# Designing a minibinder against Fervidobacterium ribonuclease HI

A methionine at the very start of the target's chain lies in the middle of this binding site, flanked by nonpolar residues and a scattering of charges. The target is ribonuclease HI from Fervidobacterium, and the binder was a 73-residue miniprotein. All structures and effects on binding described here were computed, not measured.

Target sequence: MLKVYTDGSYKNGFVSYGFLLSSPVLGGEQIVAKVSKATTELQNVEAELKAALYALNYVKQEKLDEKFPVIVLCSDIDIIKKALSGKVNSQNPEVVKYVEELKNIAKSLKCRLCLEKVRGHENHVHNKLDIHLRRKINRYIAERTQAYA

Starting binder: MPRRTPAQRRRRARFDALSDRVTPLAMRTGSPALKAEAMAIYVAVFGPEDGGPANEVTDATLRRLERLLRALQ

Folding the sequences together gives this model.
């Protein structure tokens, strides 16, 4: 199996989101992350949903679902698990849109996709990703911050 | 999902370590039976459905994974 850890952060109208995957089959650990302007009012929820979408799109693009018979998506937020198990009960159209995208990409995978809730403080791998994303968004904001006018 | 006890966390950590050794070998084996056993063990821990919650790792599951590792070597 392959474990894929996802995480997202929100700060000052920006989201950072990404994933960490590690396997001896892949030659070790890889973090993939980006920062962008937030496009919804969902804040951290937007970042977490984008992280899961980013991870699953990467899995499909890199054909990891053809290489690994089981992939475990690990996150510390319940909405990813609820989205993929069909248990999201939201009327917010932005949430509904992300949930449908997540369900569609998950259905297209050629492997068994499993979900695990991790607690960041109890999992050093997830904590490593969290620190990386916080540093990335802080650096991005600092570079864009101007002296006040 | 309830918070894991120290014993549950230790069993899960051992499961993860064993699975890192098993997965590459199961992918390379020519034995359909050993591939199926790896899948069955992983499904037993991570659930029968996509998006299902993870089950607790038991000592029986760890012994099953250890036996599979020996068979793959």
């Amino acid at each position: 199996m392959l474990k894929v850890y996802t995480d997202g952060s929100y700060k000052n109208g920006f989201v950072s989101y990404g994933f960490l995957l590690s396997s001896p089959v892949l030659g070790g650990e890889q973090i993939v992350a980006k920062v962008s302007k937030a496009t919804t009012e969902l804040q951290n929820v937007e970042a977490e949903l984008k992280a899961a979408l980013y991870a699953l799109n990467y899995v499909k693009q890199e054909k990891l679902d053809e290489k690994f018979p089981v992939i475990v998506l690990c996150s510390d937020i319940d909405i990813i698990k609820k989205a993929l198990s069909g248990k999201v009960n939201s009327q917010n159209p932005e949430v509904v849109k992300y949930v449908e995208e997540l369900k569609n990409i998950a259905k297209s995978l050629k492997c068994r996709l499993c979900l695990e809730k991790v607690r960041g403080h109890e999992n050093h791998v997830h904590n490593k990703l969290d620190i990386h994303l916080r540093r990335k968004i802080n650096r991005y904001i600092a570079e864009r911050t101007q002296a006040y006018a | 999902m309830p918070r894991r006890t120290p014993a549950q966390r230790r069993r899960r950590a051992r499961f993860d370590a064993l699975s890192d050794r098993v997965t590459p070998l199961a992918m390379r084996t020519g034995s359909p039976a050993l591939k199926a056993e790896a899948m069955a063990i992983y499904v037993a821990v991570f659930g029968p459905e996509d998006g299902g919650p993870a089950n607790e790792v038991t000592d029986a599951t760890l012994r099953r994974l250890e036996r599979l590792l020996r068979a793959l070597q």

At the outset, the binder's F15, T23, Y42 and F46 surrounded target M1, and the loop after its second helix ran along target R112 and L113. Each candidate was made from, and compared with, the best design so far, called the parent.

## 1. M27->E and E49->D

These substitutions were predicted to weaken binding, and the parent stayed. Binder M27, in the first helix, had rested against target V25 and K67, while loop residue E49 made a backbone hydrogen bond to target R112. The candidate could not be placed reliably. A charge beside the valine may have been costly, but neither change was tested alone.

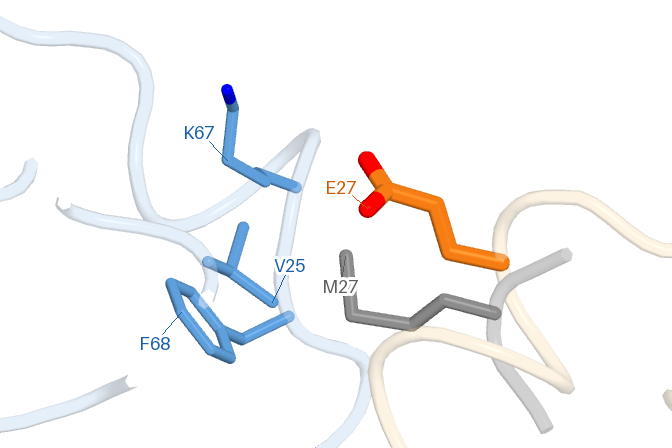
M27->E near target V25, K67 and F68, with the old side chain gray, the new one orange and target residues blue. The close-ups each come from a single predicted structure, whose polar contacts are dashed; only those that persist from model to model count as bonds in the text.

## 2. E49->G

The predicted effect was neutral, so the parent was kept. Glycine exchanged the backbone hydrogen bond to target R112 for one to L113, while binder P48 and D50 each lost a hydrogen bond. The glutamate side chain apparently contributed little.

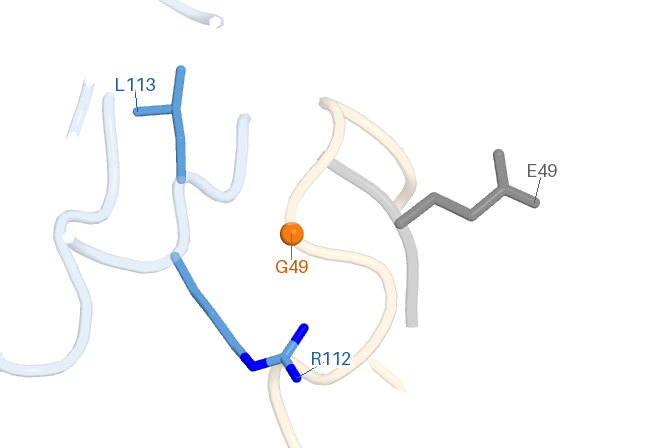
E49->G beside target R112 and L113.

## 3. P48->R

The modelled interface improved, making this the new parent. The binder's loop proline had hydrogen-bonded through its backbone to target R112, whereas arginine found no lasting partner. Binder V43 gained contact with target R112 and F46 with target E116, although other contacts disappeared. Removing the rigid proline may have let the neighbouring helix settle differently.

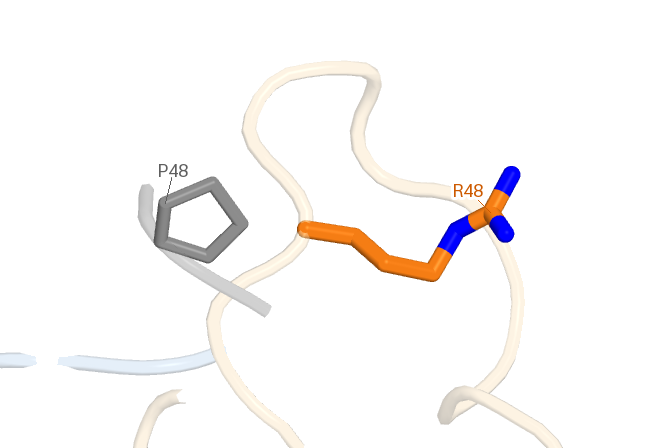
P48->R, with no target residue close enough to be drawn.

## 4. M1->Q, M39->E and E49->Y

This combination was predicted to strengthen binding and was carried forward. Binder Q1 kept the backbone hydrogen bond to target R119 and leaned on K117. In the second helix, E39 touched target P69 as well as V70.

The largest change in contacts came at binder position 49, where glutamate had by now no stable partner. Tyrosine lay against target L84, A106, L113 and L115 and formed a backbone hydrogen bond with L113. Covering this nonpolar patch with a ring plausibly helped, though the three substitutions shared the result.

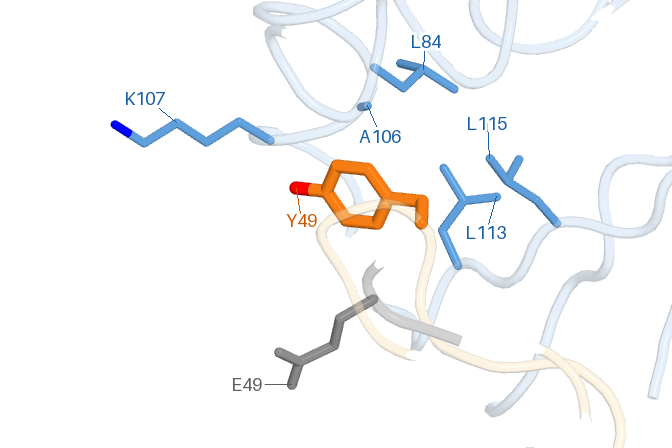
E49->Y with target L84, A106, K107, L113 and L115.

## 5. T23->L

The modelled interface deteriorated sharply, and the substitution was dropped. Binder T23, in the first helix, had both touched target M1 and hydrogen-bonded to its backbone. Leucine is larger and has no hydroxyl for that bond, which may explain why no dependable binding arrangement emerged.

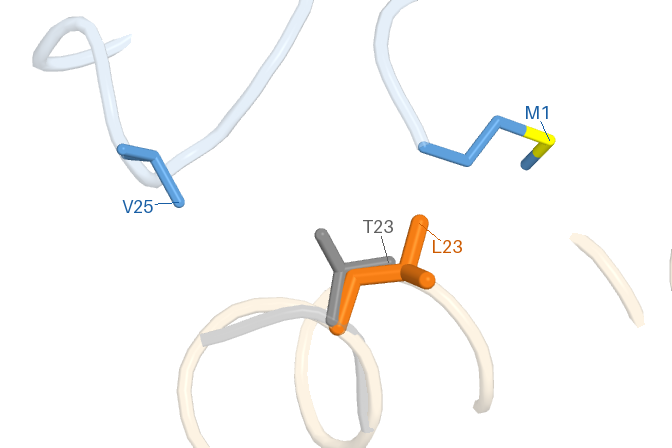
T23->L near target M1 and V25.

## 6. T23->I

Isoleucine, too, was expected to hurt badly and was discarded. It preserves threonine's branched shape, yet the binder's placement was again uncertain. Branching was evidently not enough, suggesting that the position beside target M1 needed the hydroxyl, the smaller size or both.

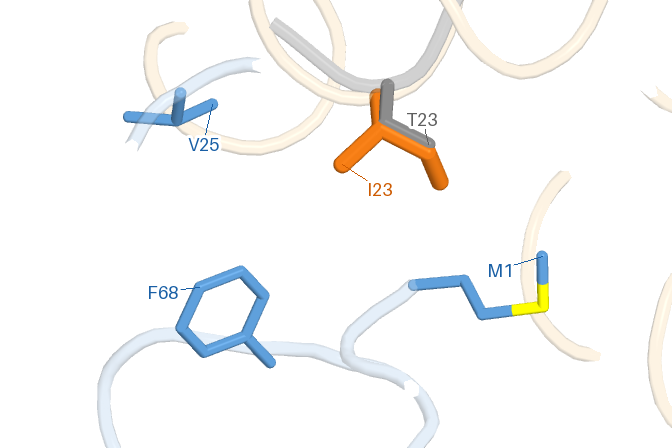
T23->I near target M1, V25 and F68.

## 7. Y42->F

This candidate was predicted to bind better and became the parent. The ring, on the binder's second helix, contacted target M1 and V70 both before and after. Only a hydroxyl was removed, so these nonpolar neighbours may have preferred a ring without one. No new contact explained the gain.

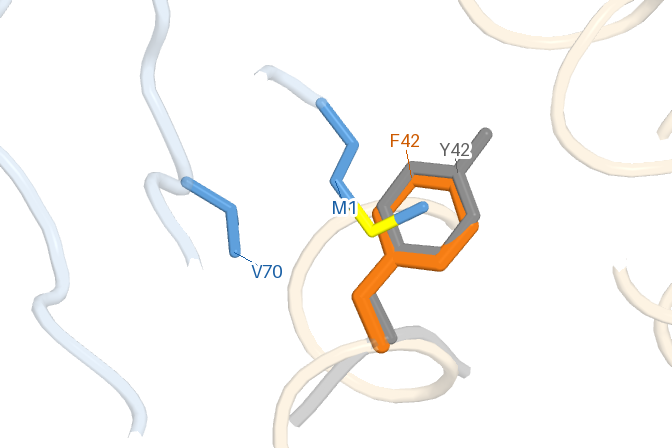
Y42->F beside target M1 and V70.

## 8. T23->S, F46->G and Y49->D

The predicted effect was strongly negative, and the parent stood. Binder S23 retained the hydrogen bond to target M1, but G46 only grazed a surface where phenylalanine had covered target M1, K3, V72, C114 and E116. D49 traded the tyrosine's nonpolar patch for a salt bridge with target R112.

The binder shifted, losing its salt bridges from R12 to target E116 and from D16 to target K3. Removing two aromatic anchors was a likely cause, though their separate costs were unresolved.

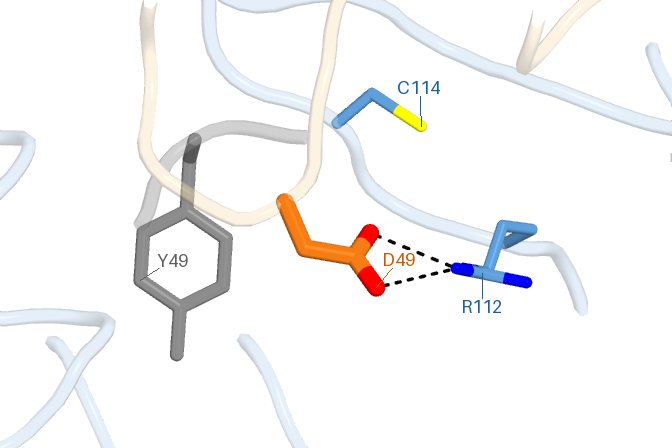
Y49->D with target R112 and C114.

## 9. R4->K and A44->G

The predicted effect was positive, and both substitutions were kept. Binder R4, in the opening loop, had only brushed target E116, and lysine made no persistent contact. Position 44, in the second helix, had no regular target partner in either form. The contacts did not account for the improvement.

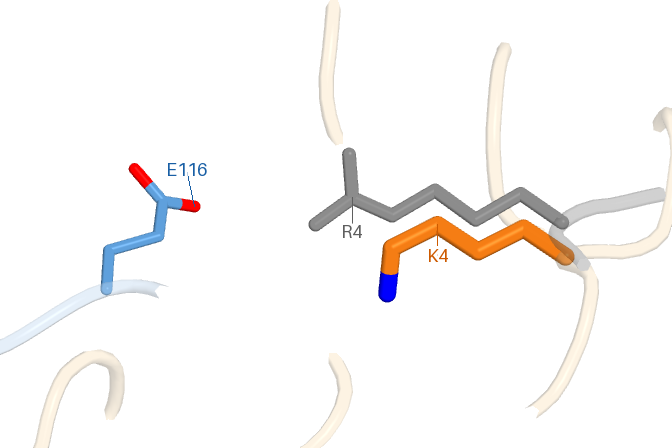
R4->K near target E116.

## 10. F46->G

This candidate was predicted to bind much worse and was set aside. At the end of the binder's second helix, F46 had spanned target M1, V72, C114 and E116. With glycine there, the complex could not be modelled with confidence. Here the substitution stood alone, supporting a central role for the ring, although glycine may also have loosened the helix.

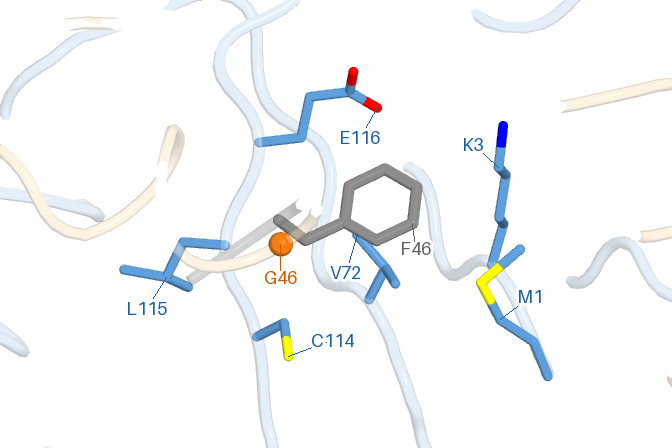
F46->G with target M1, K3, V72, C114, L115 and E116.

## 11. D16->E, D20->E and F42->Y

Together these were predicted to weaken binding greatly, so none was retained. In the binder's first helix, E16 preserved the salt bridge to target K3, but its longer side chain brought negative charge near target E116. E20 had less contact with target P24 than aspartate did. Y42 still met target M1 and V70, while restoring the hydroxyl whose removal had been favorable. Charge repulsion and that hydroxyl may both have contributed.

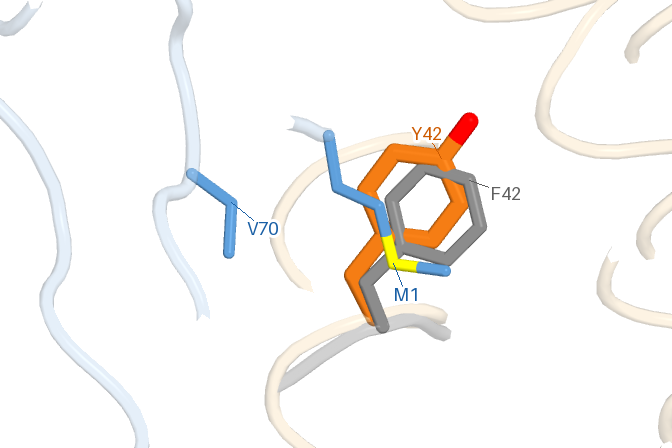
F42->Y beside target M1 and V70.

## 12. M27->Q, E39->D and F42->W

The modelled interface improved, and this candidate replaced the parent. Binder Q27 gave up methionine's contact with target F68 but stayed against V25 and hydrogen-bonded to the backbone of K67. Its neutral amide can donate such a bond, unlike the glutamate tried earlier.

Binder D39 remained against target P69 and V70, and W42 presented a larger ring to target M1 and V70. Either the new bond or the broader ring could have helped, but neither was isolated.

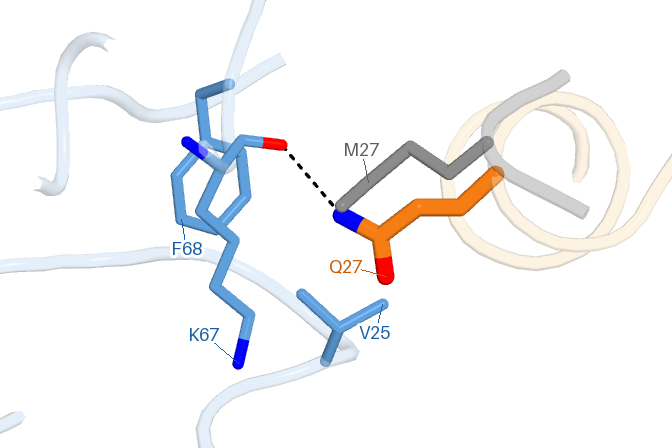
M27->Q with target V25, K67 and F68.

## 13. Y49->L

Leucine was expected to hurt and was not adopted. It still reached target L113 and L115, but lost the tyrosine's contacts with L84 and A106 and the backbone hydrogen bond to L113. A smaller nonpolar side chain seemed unable to span the whole patch.

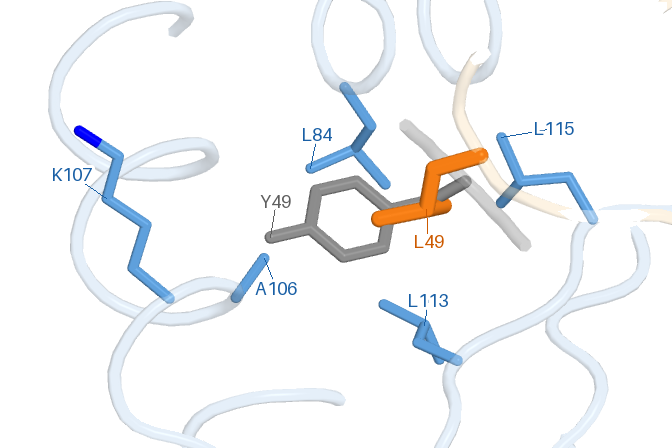
Y49->L with target L84, A106, K107, L113 and L115.

## 14. S19->T and Y49->M

This pair was predicted to bind worse, leaving the parent in place. Binder T19, in the first helix, sat more closely against target M1 than serine had. However, M49 held none of the tyrosine's contacts around target L113. A flexible chain was probably a poor replacement for the flat ring, though the threonine's own effect was unknown.

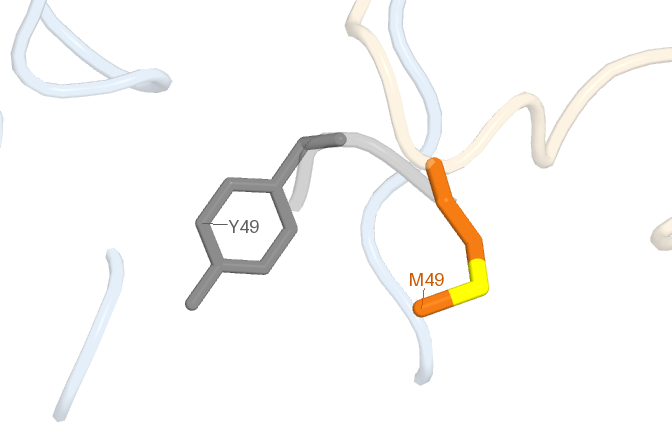
Y49->M, with no target residue near enough to be shown.

## 15. R3->T and P24->N

The modelled interface deteriorated substantially, and both changes were rejected. Threonine removed the salt bridge from binder R3 to target E122. In the first helix, N24 still touched target P24 but no longer V25, and binder Q27 lost its hydrogen bond to target K67. Losses at two separate parts of the interface may have added up.

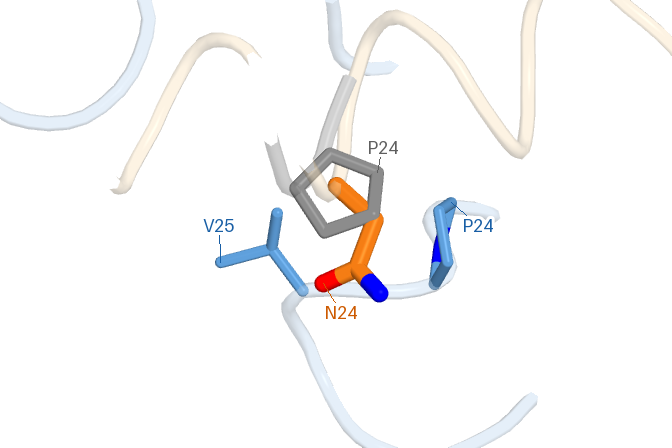
Binder P24->N beside target P24 and V25.

## 16. D20->N, D39->N and Y49->F

The predicted effect was negative, and the parent was retained. Binder N20 still met target P24, N39 met target P69 and V70, and F49 reproduced all of the tyrosine's contacts. The contacts therefore left the decline unexplained: the two lost charges or the missing hydroxyl could have been responsible.

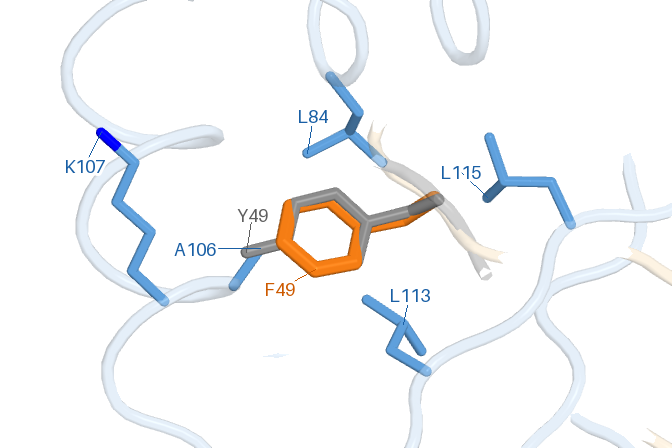
Y49->F with target L84, A106, K107, L113 and L115.

## The final design

Candidate 12 was the best overall, with a confidently modelled interface and far better predicted binding than the start. It carried M1->Q, R4->K, M27->Q, M39->D, Y42->W, A44->G, P48->R and E49->Y.

Final binder: QPRKTPAQRRRRARFDALSDRVTPLAQRTGSPALKAEADAIWVGVFGRYDGGPANEVTDATLRRLERLLRALQ

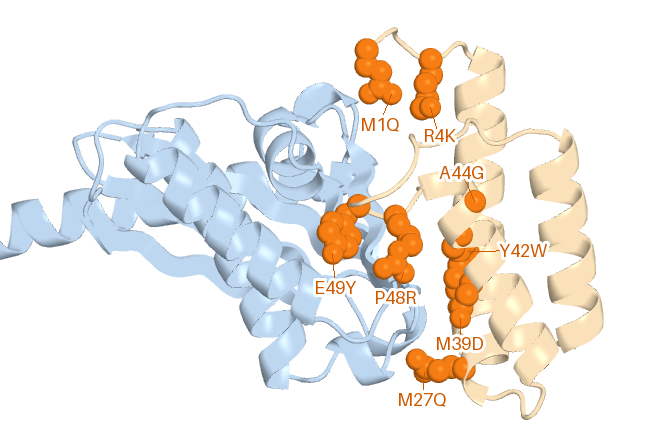
The final complex, with the target pale blue, the binder pale orange and side chains that differ from the start as orange spheres.

## What this target wants

The predictions favor a binder that surrounds target M1. That means threonine at binder position 23 to hydrogen-bond with its backbone, phenylalanine at 46 to extend over target V72 and C114, and phenylalanine or tryptophan at 42 against target V70. They also favor tyrosine at binder position 49, spanning target L84, A106, L113 and L115, and arginine over proline at 48.

Around this core, the best model paired binder R3, R12 and D16 with target E122, E116 and K3, respectively. Binder P24 and Q27 covered target V25, with Q27 also bonding to the backbone of target K67. Support for these peripheral choices is less direct, since none was changed alone.

The predictions argue against larger nonpolar residues at binder position 23, glycine at 46 and smaller or flexible replacements for the ring at 49. More tentatively, they discourage lengthening the acid at binder position 16 toward target E116.